Engineer: What surface does this minibinder cover on its target, a DUF469 family protein from Vibrio?

The target sequence is: MMNQKSKRLRKKLFLGEFAKFGVEVKFQFDYEDGQDSERFFDDFFTFLGDQDLTFYGGHSKSDFSAVVLSQGRYTSITDKDRAEIEHWLNTHKLCSDIVVSEAVDLKNII

The starting binder is: SGFYLITIRVDENGNVRITFRDENGNVREITVREARGLGVILRVIKLDDGSIRVIVRAPIYHDPENTIILEMESKEPMYFYIRQRAPQ

Predicted starting complex, target first:
Amino acid sequence: MMNQKSKRLRKKLFLGEFAKFGVEVKFQFDYEDGQDSERFFDDFFTFLGDQDLTFYGGHSKSDFSAVVLSQGRYTSITDKDRAEIEHWLNTHKLCSDIVVSEAVDLKNII
Amino acid sequence: SGFYLITIRVDENGNVRITFRDENGNVREITVREARGLGVILRVIKLDDGSIRVIVRAPIYHDPENTIILEMESKEPMYFYIRQRAPQ
Repeated sequence: MMNQKSKRLRKKLFLGEFAKFGVEVKFQFDYEDGQDSERFFDDFFTFLGDQDLTFYGGHSKSDFSAVVLSQGRYTSITDKDRAEIEHWLNTHKLCSDIVVSEAVDLKNII
Repeated sequence: SGFYLITIRVDENGNVRITFRDENGNVREITVREARGLGVILRVIKLDDGSIRVIVRAPIYHDPENTIILEMESKEPMYFYIRQRAPQ
């Protein structure tokens, strides 16, 4: 008897053809109390949103880390997206020591 | 705006303080129980060296089966940006 996970279950669990890939992003940023860091992160969200992406993350002092993922439920981040994120961050004087990971299955980092 | 900011710090008396900034920029102090009512589960652990470890669990896609876990350990204020797609 052959037992396999159904398509509905694979979709629910983000398995197989429904696996979703994101990236980890880490950088140091030169923050001041309050408004400058919030403005920077608003700009970052807007940039990502224009690419149908978003992030979840945070910082303490200068150490920022986040997961960036597509807003499409079953859409993975692309190599082009990764390159554009890295480039965008590199154009900002507030950011240094930028690391954008290779694409990773979100089940392995969430 | 368009994201929730949760800030966690230790005050002068050693008490953990949590603030919440909504998508409109309004800031208020909340409890762990109030954060749960907003869909965010917070675990705050005070460590012997005076630092705190914070574990944040928040839904992605407004779906409790699809969550993200954020973790940070620090002696300094910690800032968590949780951005949710609006319903619709």

Analyst: It lies along an exposed target strand, around Phe55 to Ser60, reaching the helix bearing Phe41 and Phe45 and several nearby loops. Every structure here, and every gain, loss or tie, is computed rather than measured. Each mutant comes from the parent, the best design so far, and its swaps carry forward only if it improves on that parent.

Engineer: Consider valine in place of Thr67, which grazes target Ile110. Does it raise, lower or preserve binding?

Analyst: It preserves predicted binding, so the parent stays. Valine grazes the same residue, suggesting that threonine's hydroxyl contributes little.

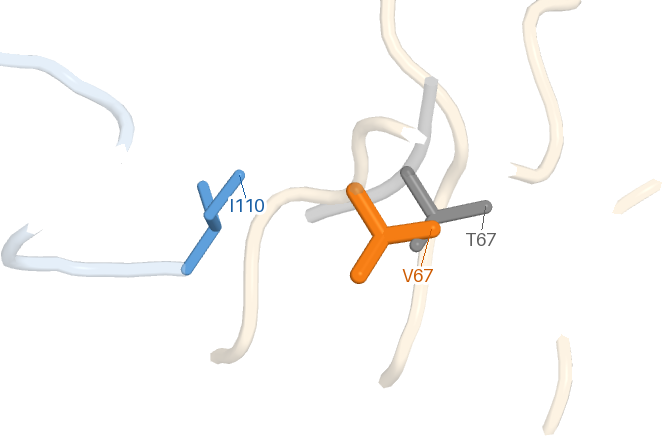
Valine (orange) in place of Thr67 (gray), with target Ile110 (blue). Dashes in these pictures mark polar contacts in a single prediction; only those that persist from model to model count as bonds in the text.

Engineer: Say we put tyrosine in place of Phe3, which touches target Asp42, and histidine in place of Tyr79, which touches target His59 and pairs with its backbone. Gain, loss or no real change?

Analyst: A predicted gain, making this the parent. Tyr3 rests against target Phe45, while His79 keeps both interactions with target His59. Contacts also rearrange around binder Tyr61, and neither swap can take sole credit.

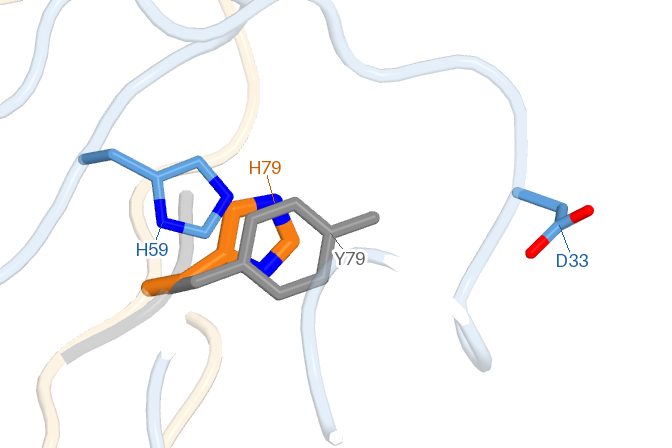
Histidine in place of Tyr79, with target Asp33 and His59.

Engineer: Binder Tyr81 contacts target Phe41, Phe55, Gly58 and His59, hydrogen bonding to the last. My colleague thinks arginine in place of Tyr81 weakens binding. Is that true?

Analyst: Yes, predicted binding falls sharply. Arginine retains the backbone bond to target Gly57, touches Phe55 and hydrogen bonds to Thr54, but the other contacts vanish and the binder shifts. A flexible, charged chain probably fills this aromatic pocket poorly.

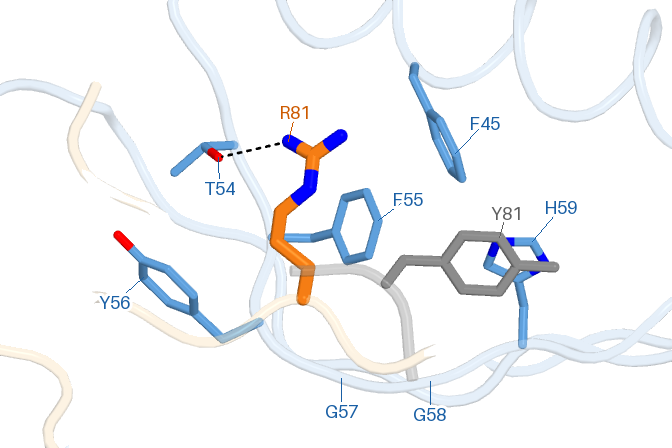
Arginine in place of Tyr81, with target Phe45 and Thr54 through His59.

Engineer: Any benefit from arginine in place of His62, which touches target Gln71, plus glutamate in place of Pro77, whose backbone bonds to target Ser60?

Analyst: None, the pair is a predicted liability. Glu77 keeps that bond, but Arg62 finds no lasting partner and the binder moves. Losing either histidine's contact or proline's rigidity could be responsible.

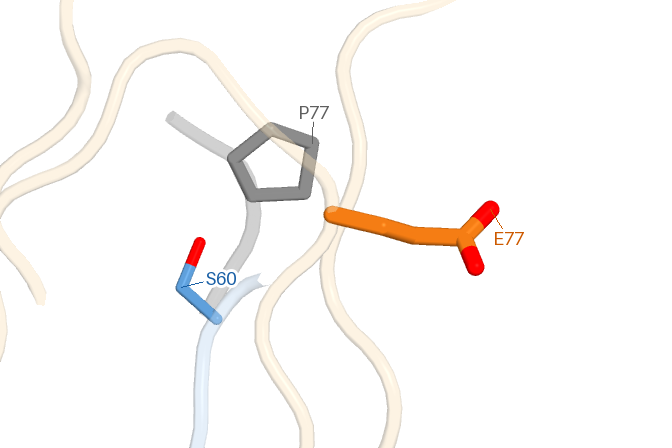
Glutamate in place of Pro77, with target Ser60.

Engineer: Binder Leu70 lies against target Tyr56 and Gly57. Should glutamate in place of Leu70 be considered a downgrade?

Analyst: Yes, a large predicted downgrade. Glutamate reaches the same residues, so the likely problem is chemistry: its charge is partly shielded from water, with no positive partner to compensate.

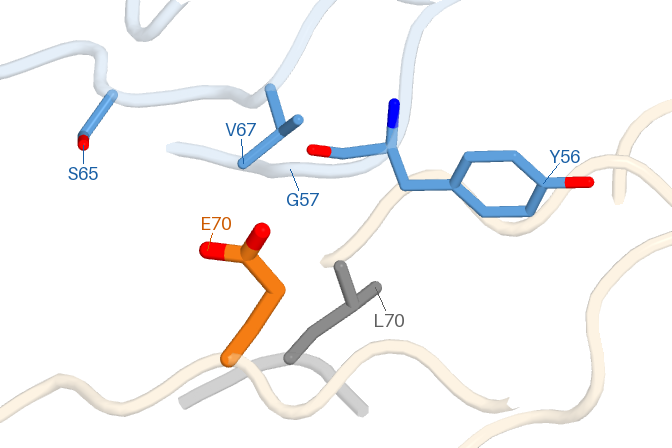
Glutamate in place of Leu70, with target Tyr56, Gly57, Ser65 and Val67.

Engineer: Would lysine in place of Arg21, which only brushes target Glu38, be a step backward?

Analyst: Yes, modelled binding worsens, although lysine forms a salt bridge with that glutamate. Exposed charge pairs often earn little because water competes for them, and contacts lost around binder Ile60 to His62 may matter more.

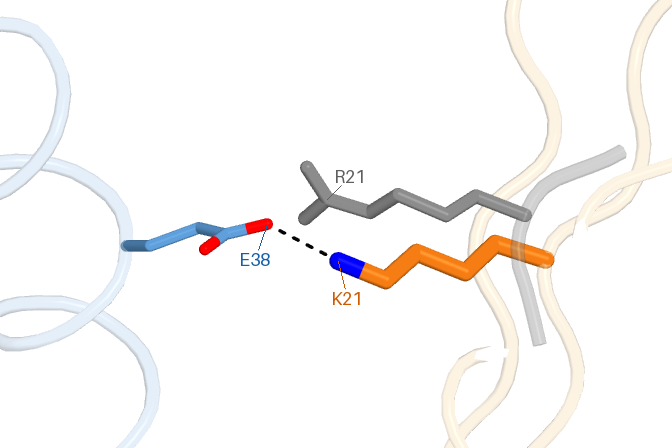
Lysine in place of Arg21, with target Glu38.

Engineer: Consider glutamine in place of Pro87, a loop residue without persistent target contact. Does binding rise, fall or hold?

Analyst: It is predicted to fall. Glutamine finds no partner either, while binder Ile68 and Ile69 lose their hold on target Ile109. Nothing at the swapped position explains this.

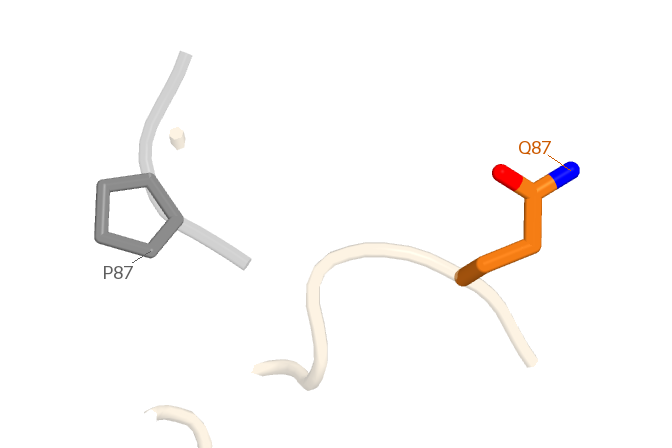
Glutamine in place of Pro87, with the old binder overlaid on the new pose and no target residue close enough to draw.

Engineer: Say we put leucine in place of Ile68, which touches target Tyr56 and Ile109, and glycine in place of Leu70, which covers target Tyr56 and Gly57. Gain, loss or neither?

Analyst: A predicted loss. The binder repositions, Leu68 meets target Ile110, and Gly70 has no stable contact. Stripping a hydrophobic side chain off the target strand is a plausible cause, though the two swaps are not separated here.

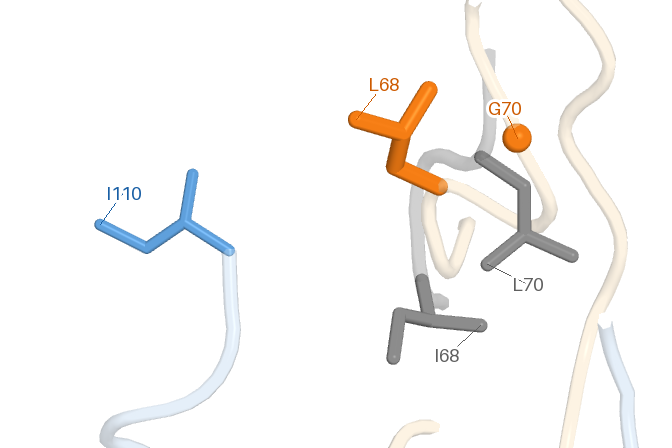
Leucine in place of Ile68 and glycine in place of Leu70, with target Ile110 and the old binder overlaid on the new pose.

Engineer: Binder Phe80 skims target Gly57 and Gly58. My colleague expects weaker binding with leucine in place of Phe80. Do you agree?

Analyst: Yes, the prediction sides with your colleague. Leucine skims the same glycines, so local contacts leave the decline unexplained. Farther away, binder Glu65 loses its salt bridge to target Arg73.

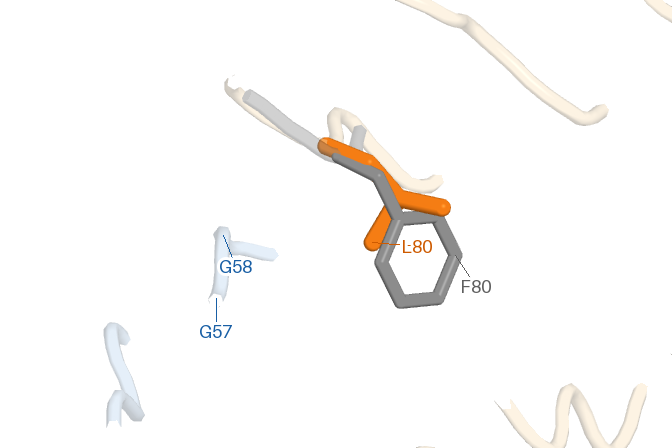
Leucine in place of Phe80, with target Gly57 and Gly58.

Engineer: Any benefit from leucine in place of Met78, which lightly touches target His59 and Ser60?

Analyst: None, it is expected to hurt. Leucine settles against target Ser60, but binder Tyr3 leaves target Phe45 and loop contacts rearrange. The branched side chain may gain its local fit at a cost elsewhere.

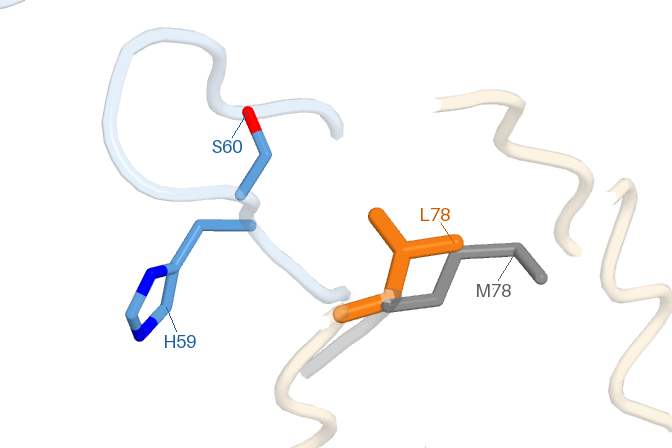
Leucine in place of Met78, with target His59 and Ser60.

Engineer: Binder Tyr61 bonds through its backbone to target Tyr56. Is phenylalanine in place of Tyr61 a downgrade?

Analyst: Yes, a computed downgrade. Phenylalanine keeps that bond and touches target Gln71, while its neighbours lose contacts. In the starting design, Tyr61 hydrogen bonds to target Lys20 and Ser70, so its hydroxyl may be useful, though this parent's contacts do not establish that.

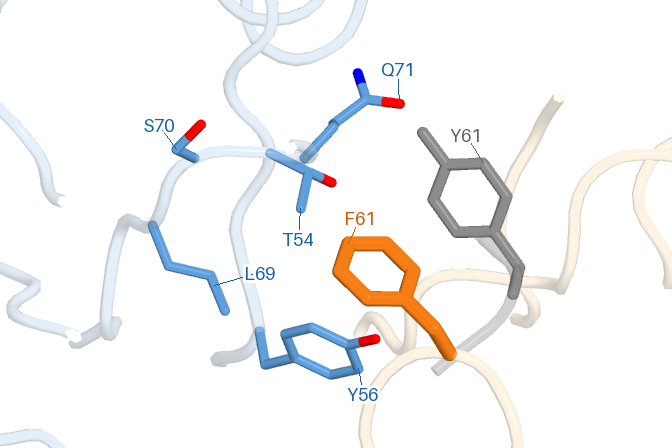
Phenylalanine in place of Tyr61, with target Tyr56, Leu69, Ser70 and Gln71.

Engineer: Binder His79 pairs with target His59, and binder Phe80 grazes target Gly57 and Gly58. Would leucine in place of His79 plus methionine in place of Phe80 be a step backward?

Analyst: No, the prediction is more like standing still, and the parent stays. The binder shifts, yet both positions keep their contacts. Backbone pairing at binder position 79 probably accommodates different side chains.

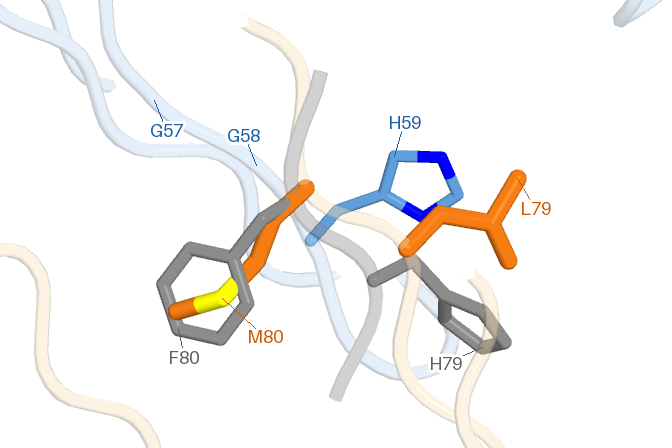
Leucine in place of His79 and methionine in place of Phe80, with target Gly57, Gly58 and His59.

Engineer: Consider tyrosine in place of Asp63, which forms a salt bridge with target Arg73, and aspartate in place of Ser74, which hydrogen bonds to target Ser60. Is binding raised, lowered or preserved?

Analyst: Greatly lowered, in the prediction. The binder moves, Tyr63 meets target Phe14 and Leu106, and Asp74 has no steady partner. Removing polar anchors at both ends of a binder strand probably hurts, but their individual shares are unknown.

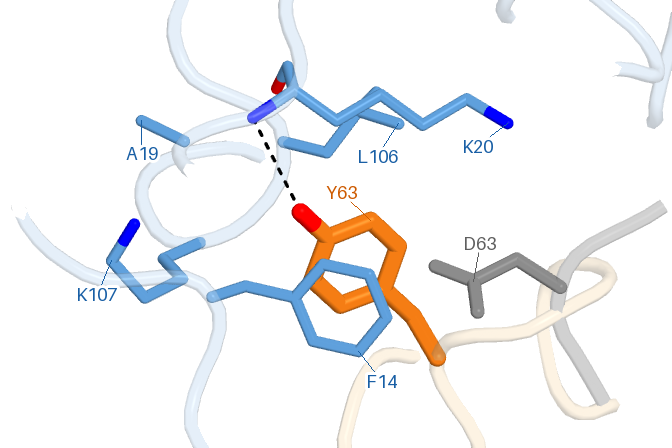
Tyrosine in place of Asp63, with target Phe14, Lys20 and Leu106 and the old binder overlaid on the new pose.

Engineer: Say we put phenylalanine in place of Tyr3, which rests on target Phe45, and glutamine in place of His62, which rests on target Gln71. Gain, loss or no real change?

Analyst: A predicted loss. Phe3 touches target Asp42 and Phe45, while Gln62 loses contact. Both mutants replacing binder His62 fare worse, hinting that histidine helps this parent, but each carries a second swap.

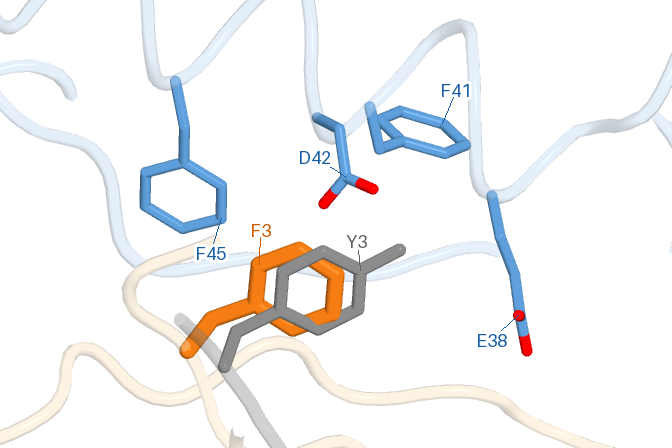
Phenylalanine in place of Tyr3, with target Glu38, Phe41, Asp42 and Phe45.

Engineer: Binder Arg83 leans on target Phe45. My colleague thinks tyrosine in place of Arg83 binds more poorly. What is your opinion?

Analyst: No, it is predicted to bind more strongly and becomes the parent. Tyrosine fits against target Phe45, Leu48 and Gly49 and hydrogen bonds to the Phe45 backbone, while its own backbone pairs with target Phe55. A ring probably covers this nonpolar helix face better than arginine does.

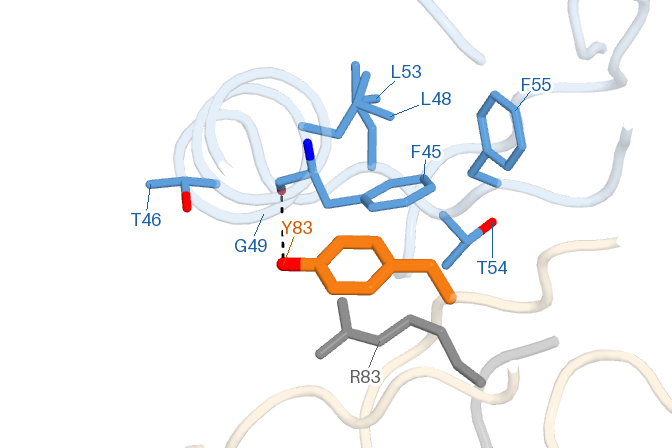
Tyrosine in place of Arg83, with target Phe45, Leu48, Gly49 and Phe55.

Engineer: Any benefit from glutamine in place of Glu76, which touches target Lys61, with tyrosine in place of Phe80, which brushes target Gly57 and Gly58?

Analyst: No predicted benefit and no harm, so neither is kept. The contacts are unchanged, suggesting that a negative charge beside that lysine is dispensable.

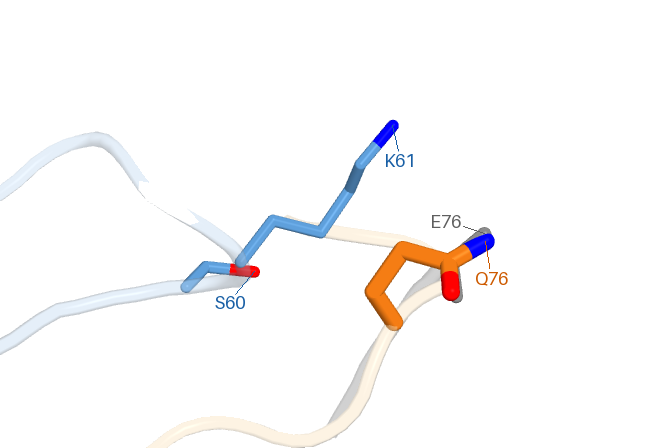
Glutamine in place of Glu76, with target Ser60 and Lys61.

Engineer: Binder Met72 spans target Gly58, His59 and Ser60. Is leucine in place of Met72, together with alanine in place of the lightly contacting Phe80, a downgrade?

Analyst: No, a lateral move in predicted binding, leaving the parent unchanged. Leu72 keeps target Gly58 and His59, and Ala80 still grazes the glycines. The ring at binder position 80 seems unnecessary here, so its absence alone is an unlikely explanation for the earlier leucine result.

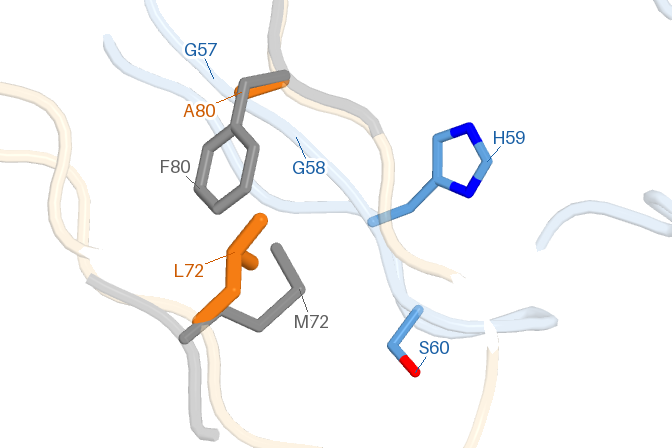
Leucine in place of Met72 and alanine in place of Phe80, with target Gly57 through Ser60.

Engineer: Binder Tyr83 covers the target helix and hydrogen bonds to its backbone at Phe45. Would phenylalanine in place of Tyr83 be a step backward?

Analyst: No, computed binding stands still, and tyrosine stays. Phenylalanine loses that hydrogen bond but keeps the helix contacts and backbone pairing, and also nestles against target Phe55. This suggests that the ring matters more than the hydroxyl.

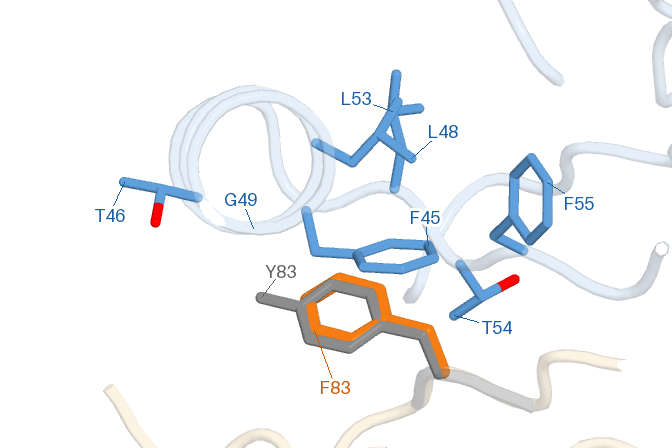
Phenylalanine in place of Tyr83, with target Phe45, Leu48, Gly49 and Phe55.

Engineer: Consider leucine in place of Ile68, which touches target Tyr56 and Val67, and tyrosine in place of His79, which touches and hydrogen bonds to target Tyr31 and His59. Does that raise, lower or preserve binding?

Analyst: It preserves predicted binding, and the parent stands. Leu68 keeps both partners and adds target Ile110, while Tyr79 keeps target His59 but loses Tyr31. Both positions appear tolerant, although opposing effects could cancel.

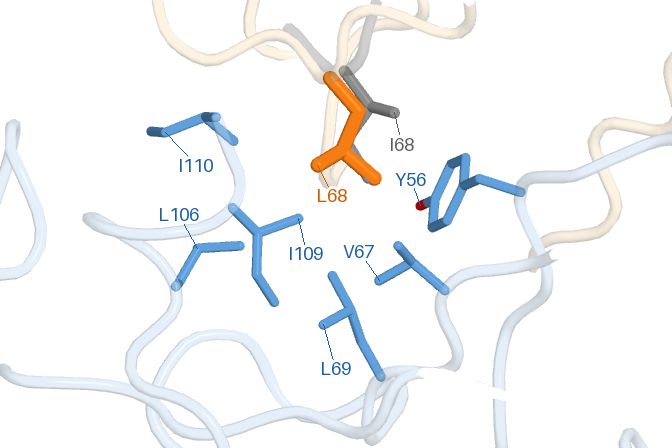
Leucine in place of Ile68, with target Tyr56, Val67 and Ile110.

Engineer: Which design is best overall?

Analyst: The one with tyrosine in place of Phe3, histidine in place of Tyr79 and tyrosine in place of Arg83. Its predicted binding is far better than the starting design's, and its interface is modelled with confidence.

Its sequence is: SGYYLITIRVDENGNVRITFRDENGNVREITVREARGLGVILRVIKLDDGSIRVIVRAPIYHDPENTIILEMESKEPMHFYIYQRAPQ

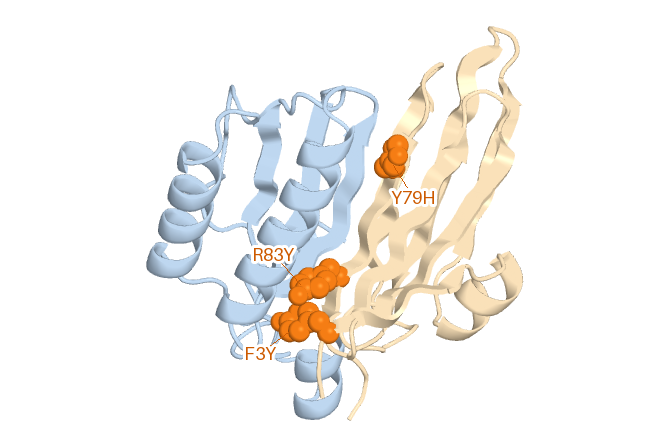
The whole final complex, with the target pale blue, the binder pale orange and side chains that differ from the start as orange spheres.

Engineer: What does this target want from a binder?

Analyst: The predictions favor a strand whose positions 79, 81 and 83 pair with the backbone of target His59, Gly57 and Phe55. They favor tyrosine at binder position 81, among target Phe41, Phe45, Phe55 and Phe64, and either tyrosine or phenylalanine at 83, against the helix. On the neighbouring binder strand, hydrophobic side chains at 68, 70 and 72 cover the target from Tyr56 to Ser60, with the clearest case for leucine at 70.

Around that core, they favor keeping binder Tyr61, Arg21, Met78 and Pro87, although contacts explain these preferences incompletely. Support for binder Tyr3, His62, Asp63 and Ser74 comes only from paired swaps, as does the apparent freedom at 76, 79 and 80, where leucine at 80 is an exception. Above all, the predictions favor avoiding a charge in place of binder Leu70 or Tyr81, and avoiding the joint loss of the polar links to target Arg73 and Ser60.